# Mutating a nanobody against a DUF2642 protein

Our target is the DUF2642 domain-containing protein from Syntrophomonadaceae bacterium.

Here is its sequence: MDGRRLFTLLLLLILIRSKSQPLPNPDLPPAPMKFGDHLLTLINHQVTVHTTSSSSFQGILTAVNPDFLTLSQRVNPPQAAFIPLHMIAAVTVSVPQLFSPE

And here is the starting nanobody, numbered sequentially along the chain: EVQLVESGGGLVQPGGSLRLSCAASGFNVSWYSIAWFRQAPGKEREGVSGINTNRGTTYYADSVKGRFTISSDNAKNTVYLQMNSLRPEDTAVYYCAREDITIYADGSVREMEYWGKGTLVTVSS

Modelled complex:
């Protein structure tokens, strides 16, 4: 994973969380991003995908396109899951750092 | 359903050691970042240490570096904070927490926080 992408994601997450101590980042867009744009920032991160049917899938996000996303699941044997975007209610990512962007 | 339960707090003399445990239920700690926070009376809550269990990366506040060690036991679904060389200024209620960002299909974003009830650590003669 490119360290610039991780740094950008961390700054975005910290800004959303830090209402009392905002961290300015002029490289982040000020306008709301579309769902697909958010998912692209999470490629190569561990995520939980929550479906509209209340099931969930955990894995590393490896691909996103307009129709579906792909998770790499660390099971034996290793598997890929293809989840249509229209079935997705939400995606959760864990905040990697609670003190600073570093 | 997500729960975090801290244990291991108590009274200890300066220079002593204590190990805190954060037992997680309702999720697998290997997929989430877990952090310890503390709050002393009359002070704001501050971050102490954090661990990204997937990457094995750890973080420490400057005031605790070299004295505290965070670790996880994924088989027990538990995160630990080993506190050595304790000082009176380490006296606080210690909390473990999980913090997530959830992105919804409508494009909205929400922060989600899960906190334990805390465990009191008192460092005093």

Every structure and binding outcome here is a computer prediction, not a measurement.

## S33N and Y59R

Let's begin in CDR1, where binder Ser33 hydrogen-bonds to target Ser94 and Val95 and rests against Pro96. In CDR2, Tyr59 lies against target Phe99. We substitute asparagine and arginine.

The pair is predicted to boost binding, so we keep both. The pose shifts, and Asn33 trades the Val95 bond for another to Ser94, while Arg59 still meets Phe99. A closer fit around Ser94 may matter, but we can't separate the two mutations.

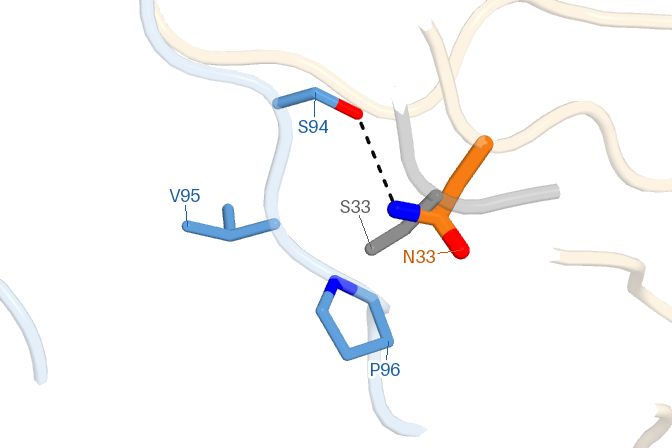
S33N beside target Ser94, Val95 and Pro96, with the old side chain gray, the new one orange and the target blue. The close-ups each come from a single predicted structure, whose polar contacts are dashed; the text follows the consensus of the predictions, so the two can differ.

## A35Y and A105E

Now take two binder alanines. Ala35 has no lasting target contact, while Ala105, in CDR3, touches target Ala89 and shares a backbone hydrogen bond with it.

Against the best design so far, the modelled interaction gets much weaker, and we drop both. Tyr35 finds no steady partner and Glu105 keeps the Ala89 contacts. The nanobody repositions, but these contacts don't explain the loss.

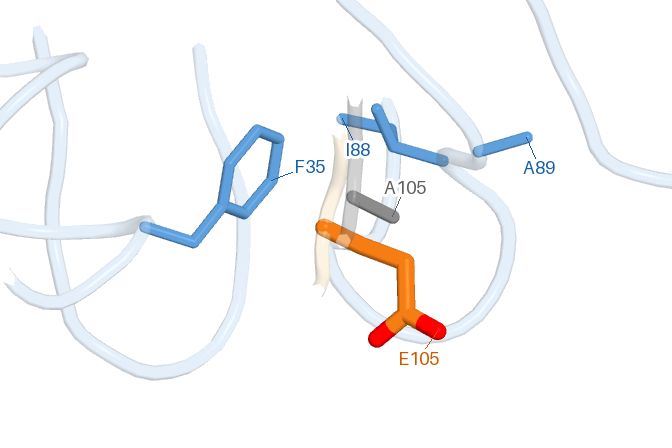
A105E with target Phe35, Ile88 and Ala89.

## N54G, E99H and V109L

Binder Asn54 has no steady partner at this point. Glu99 lies against target Val95, paired backbone to backbone, and Val109 grazes target His38.

This trio is expected to help, and we carry it forward. His99 and Leu109 repeat their predecessors' contacts, Gly54 brushes target Gln46 and Arg74, and binder Ser30 gains a backbone hydrogen bond to Gln46. Perhaps the loops settle better, though no single mutation can claim the credit.

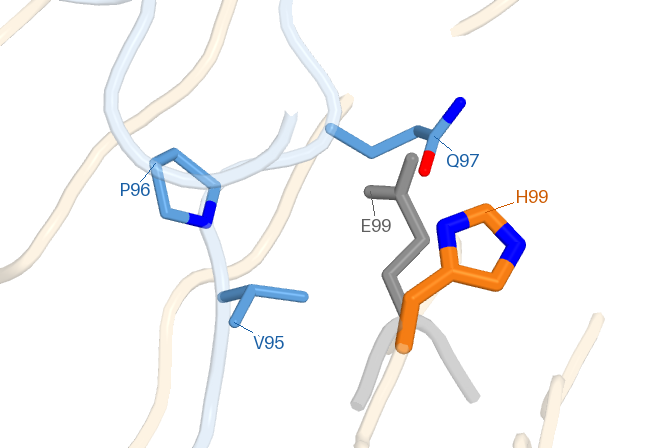
E99H with target Val95, Pro96 and Gln97.

## H99M, I103E and L109K

Binder Ile103 nestles against target Phe35, His38 and Leu42, all helical, and pairs with the Val91 backbone. His99 pairs with target Val95, and Leu109 skims His38.

By the model, this candidate is far less likely to bind, so we discard it. Both backbone pairings survive, Met99 touches target Gln97, and Lys109 loses contact. Glu103 hydrogen-bonds to His38 but gives up Phe35 and Leu42. That largely greasy patch is probably a poor home for a charge.

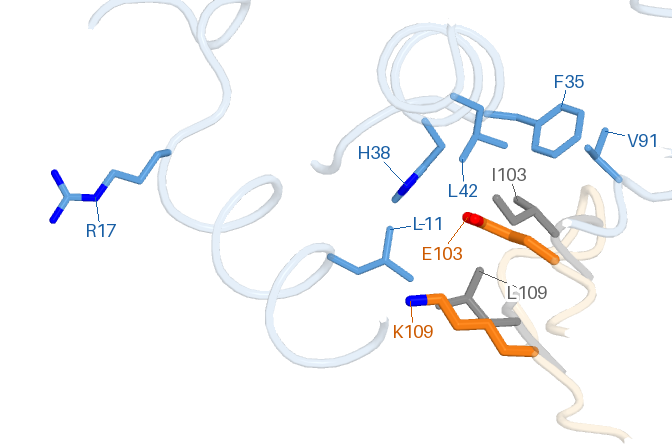
I103E and L109K with target Leu11, Arg17, Phe35, His38, Leu42 and Val91.

## V29I and S30N

Back in CDR1, Val29 makes no regular contact with the target, and Ser30 has that backbone hydrogen bond to target Gln46.

The modelled interaction gets stronger, and both mutations join the best design so far. Ile29 still has no steady partner, Asn30 keeps the bond, and their neighbors actually shed contacts with target Arg74 and Ser94. The interface offers no clear explanation; an effect on loop shape is one possibility.

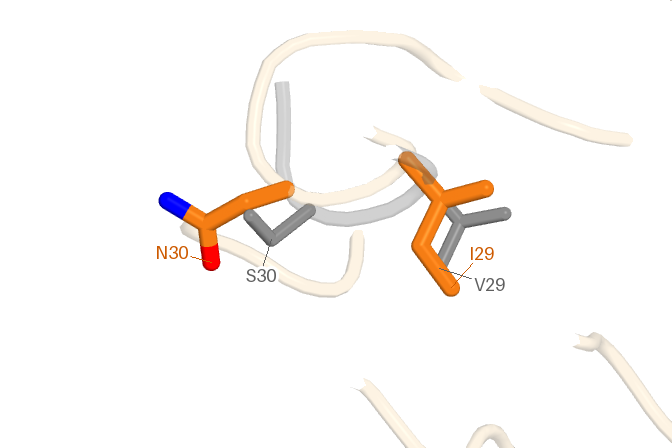
S30N and V29I, with no target residue near enough to draw.

## W31V and Y32N

Next door are two aromatics. Binder Trp31 spreads over target Gln46, Gln58, Gly59 and Gln73, while Tyr32 hydrogen-bonds to target Thr48 and leans on Ser94.

Shrinking both is predicted to diminish binding sharply, so the rings stay. Val31 reaches only Gln46, and Asn32 bonds to Ser94 but loses Thr48. Broad, flat side chains probably cover these strands in a way small ones cannot.

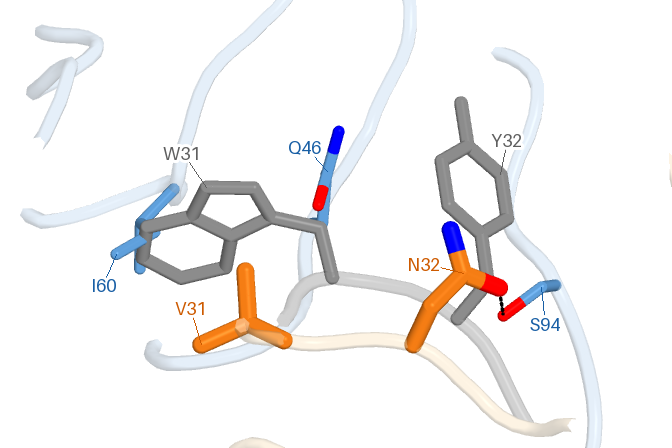
W31V and Y32N with target Gln46, Ile60 and Ser94, the old binder overlaid on the new pose.

## R55Y and I101K

Binder Arg55 bonds to the backbone of target Asn44 and touches Gln46. Ile101 sits among target Leu12, Leu15 and Val95, its backbone paired with Val93.

These mutations are expected to hurt, and we keep neither. Tyr55 preserves arginine's contacts and adds target Ile60. Lys101 stays with Val93 but loses both leucines and Val95. That makes lysine the likelier culprit, since it brings a charge to a hydrophobic cluster.

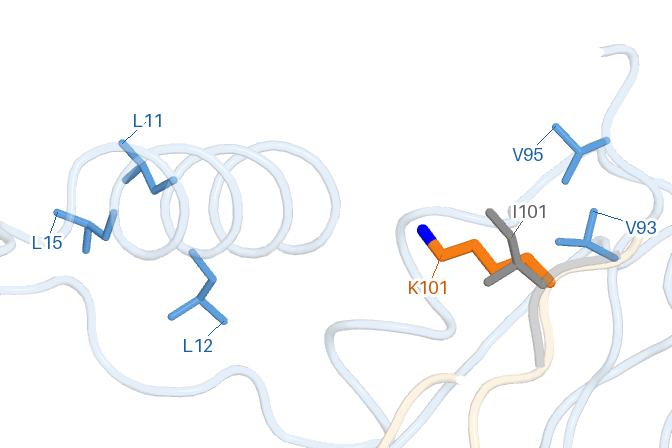
I101K with target Leu11, Leu12, Leu15, Val93 and Val95.

## Y32D and R55G

Here we replace binder Tyr32, the partner of target Thr48 and Ser94, and Arg55, the partner of target Asn44 and Gln46.

Predicted binding is greatly diminished, and we set the candidate aside. In an altered pose, Asp32 scarcely reaches Ser94, Gly55 has no steady contact, and binder Trp31 slips off target Gly59 and Gln73. Removing two large side chains plausibly leaves both loops poorly supported.

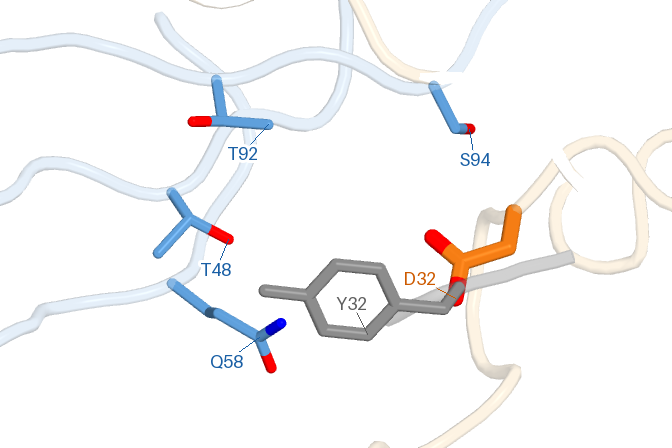
Y32D with target Thr48, Gln58, Thr92 and Ser94.

## D100M and I101R

Binder Asp100 rests on target Thr92, and Ile101, you'll recall, contacts target Leu12, Leu15 and Val95.

With methionine and arginine there, the modelled interaction gets far weaker, so we revert. The binder shifts, Met100 touches Thr92 and target Ser94, and Arg101 retains Val95 and its backbone pairing but neither leucine. As with lysine, a charge seems ill suited here, although Met100 may contribute.

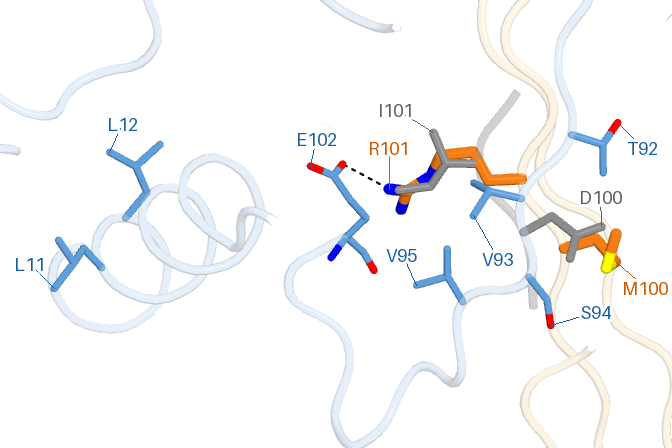
I101R and D100M with target residues including Leu12, Thr92, Val93, Ser94 and Val95.

## Y32R and L109F

What about arginine for binder Tyr32, against target Thr48 and Ser94? It comes with phenylalanine for Leu109, which only grazes target Ile16 and His38.

The combination is expected to hurt badly and goes no further. Phe109 does settle against His38, but Arg32 makes only glancing contacts, without the Thr48 hydrogen bond. Every replacement of Tyr32 we've seen loses that bond, which suggests that its ring places the hydroxyl well.

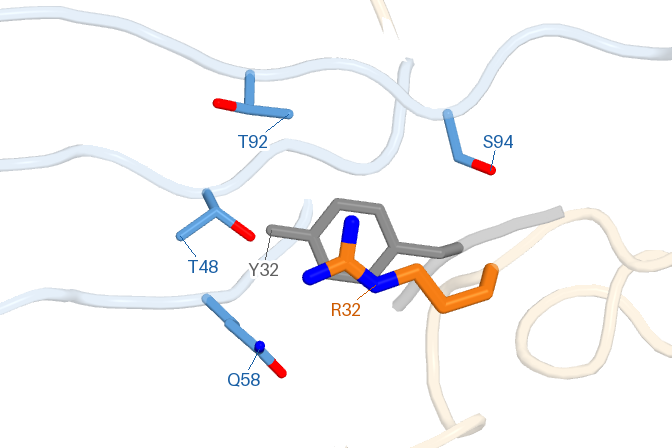
Y32R with target Thr48, Gln58, Thr92 and Ser94.

## A35K, N52W and L109W

Three binder residues grow here. Ala35 now touches target Gln97, Asn52 hydrogen-bonds to target Gln46, and Leu109 lightly meets target Ile16 and His38.

The result is much less likely to bind, by the model, and we reject it. Lys35 bonds to the target backbone at Val95 and Gln97, Trp52 contacts target His45 and Gln46, and Trp109 has no steady partner. The pose moves and binder Arg59 leaves target Phe99, so the added bulk may disturb the overall fit.

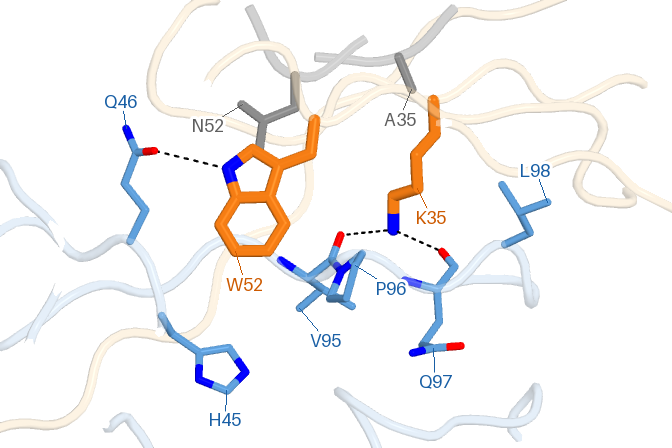
A35K and N52W with target His45, Gln46 and Val95 through Leu98.

## H99S and Y104F

Binder His99 pairs with target Val95 and, in the best design so far, also hydrogen-bonds to Gln97. Tyr104 lies over target Ala90.

Predicted binding is about the same, so we adopt neither. Ser99 keeps the backbone pairing and the Gln97 bond, and Phe104 still covers Ala90. Apparently neither the histidine ring nor the tyrosine hydroxyl is essential.

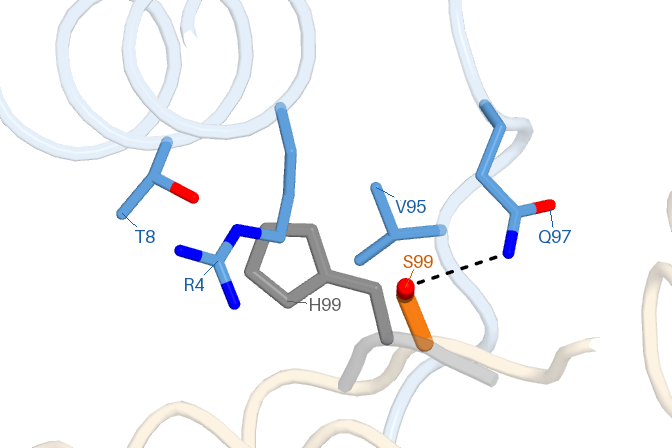
H99S with target Arg4, Thr8, Val95 and Gln97.

## G50S and Y104F

The same swap of binder Tyr104, over target Ala90, now comes with serine for Gly50, which just brushes target Phe99.

The modelled interaction hardly changes, and the best design so far stands. Ser50 meets Phe99 more fully, to no evident benefit, and Phe104 holds Ala90. Again, the hydroxyl at 104 looks dispensable.

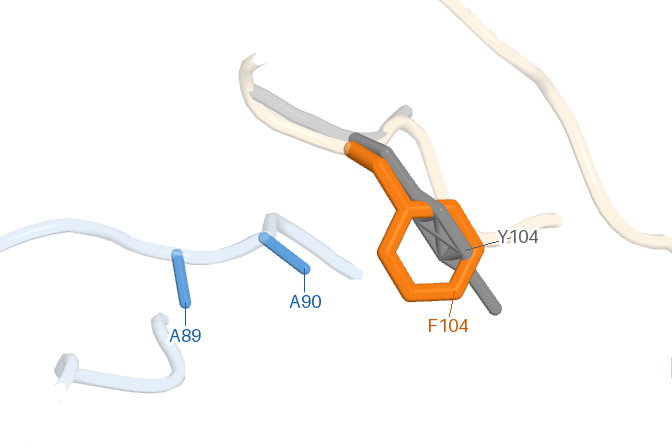
Y104F with target Ala89 and Ala90.

## G54P, I103Y and Y104V

Binder Gly54 skims target Gln46, Ile103 fits against target Phe35, His38 and Leu42, and Tyr104 covers target Ala90.

Together these mutations are predicted to diminish binding severely, and we leave them behind. Pro54 rests on Gln46, but Tyr103 loses Phe35 and Val104 makes only faint contacts. Tyrosine may be the wrong shape for the helical patch, valine may be too short, and proline may constrain CDR2.

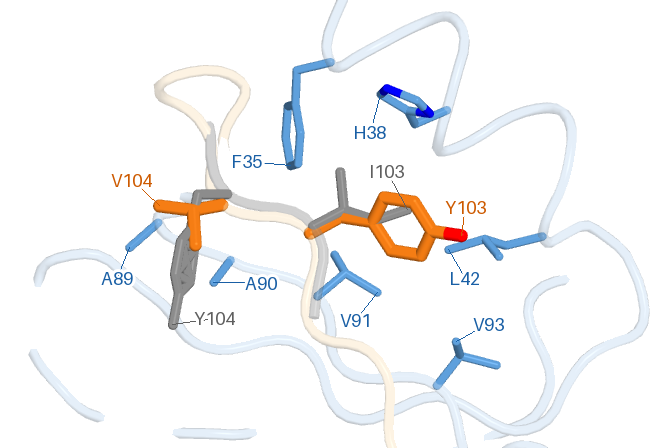
I103Y and Y104V with target residues including Phe35, His38, Leu42 and Ala90.

## D100L and T102W

Both of these binder positions face target Thr92: Asp100 touches it and Thr102 hydrogen-bonds to it.

This candidate's modelled interaction is much weaker, so both originals remain. Leu100 moves to target Ser94, and Trp102 spreads across target His50, Ala90 and Thr92 without the hydrogen bond. Binder Tyr32 also switches its bond from target Thr48 to Gln58. This fairly polar surface seems to prefer small polar partners.

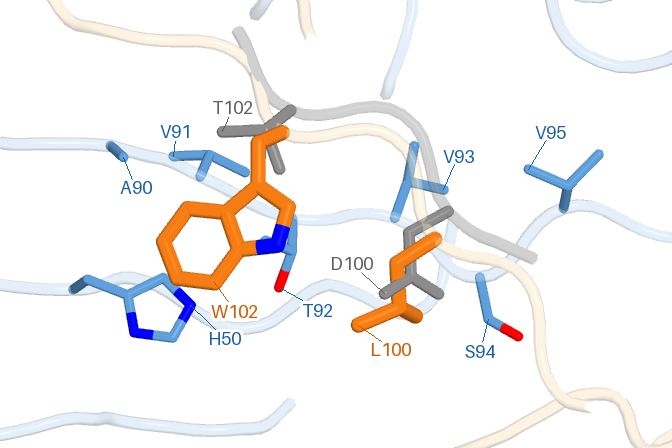
T102W and D100L with target His50 and Ala90 through Val95.

## W31F and D100Q

Binder Trp31, spanning target Gln46, Gln58, Gly59 and Gln73, becomes phenylalanine. Asp100, on target Thr92, becomes glutamine.

The pair is expected to hurt considerably and isn't kept. Gln100 still touches Thr92, but Phe31 holds only Gln58. As with valine, the smaller side chain probably covers too little, though losing the charge at 100 could matter too.

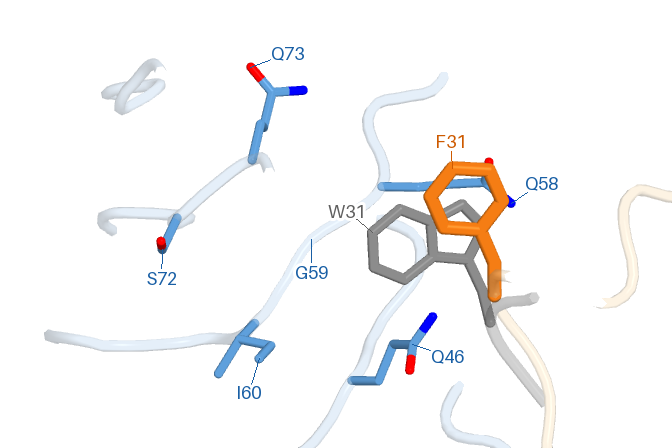
W31F with target Gln46, Gln58, Gly59, Ile60, Ser72 and Gln73.

## N33S, G54Y and Y104H

Binder Asn33 hydrogen-bonds to target Ser94 and lies against Val95 and Pro96. Gly54 grazes target Gln46, and Tyr104 sits on target Ala90.

By the model, binding becomes far less likely, and we decline all three. Tyr54 engages target Gln46, Ile60 and Arg74, and His104 keeps Ala90, but Ser33 retains only the backbone bond to Ser94. Asparagine's contacts may be missed, or position 54 may need glycine's flexibility.

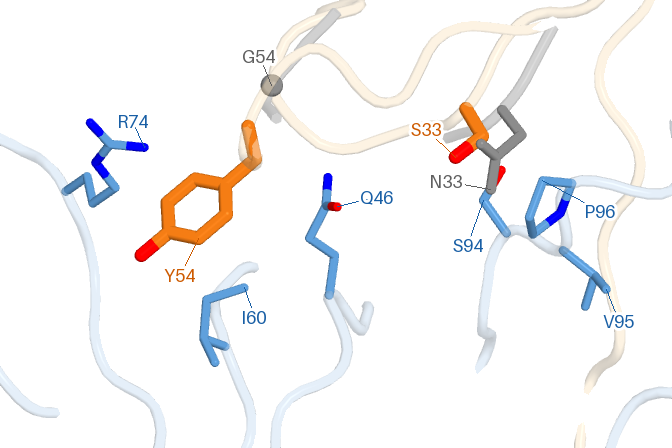
N33S and G54Y with target Gln46, Ile60, Arg74, Ser94, Val95 and Pro96.

## V29I, S30N, S33N, N54G, Y59R, E99H and V109L together

These mutations give the best design overall. Its predicted interface is confident, and by the model it is far more likely to bind than the starting nanobody.

Here is its sequence: EVQLVESGGGLVQPGGSLRLSCAASGFNINWYNIAWFRQAPGKEREGVSGINTGRGTTRYADSVKGRFTISSDNAKNTVYLQMNSLRPEDTAVYYCARHDITIYADGSLREMEYWGKGTLVTVSS

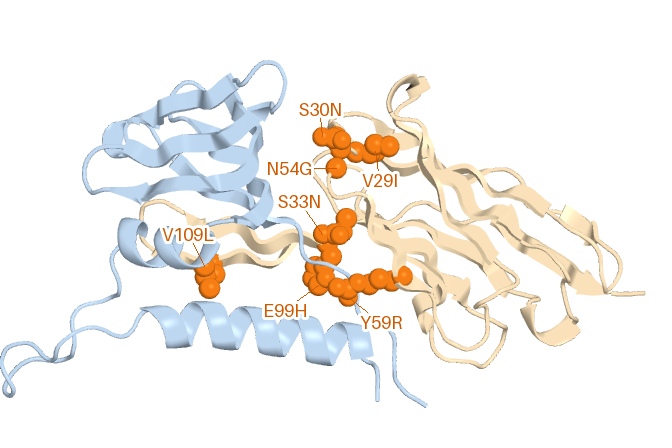
The final complex, with the target pale blue, the binder pale orange and side chains that differ from the start as orange spheres.

So what does this target want? Mutations always came in groups, so each preference is an inference. The predictions favor a CDR3 running alongside the target's strand, with the backbones of binder positions 99, 101, 103 and 105 paired to target Val95, Val93, Val91 and Ala89. They favor branched hydrophobic side chains at 101 and 103, against the target's helices, small polar ones at 100 and 102, and tyrosine or phenylalanine at 104. Position 99 appears to accept histidine or serine.

Elsewhere on the binder, they favor tryptophan at 31 for coverage, tyrosine at 32 and asparagine at 33 for hydrogen bonds, glycine at 54 and arginine at 55. They disfavor charge at 101 or 103, smaller residues at 31 and 32, and bulk at 35 or 102. New contacts alone are a poor guide: several candidates gain them while predicted binding falls.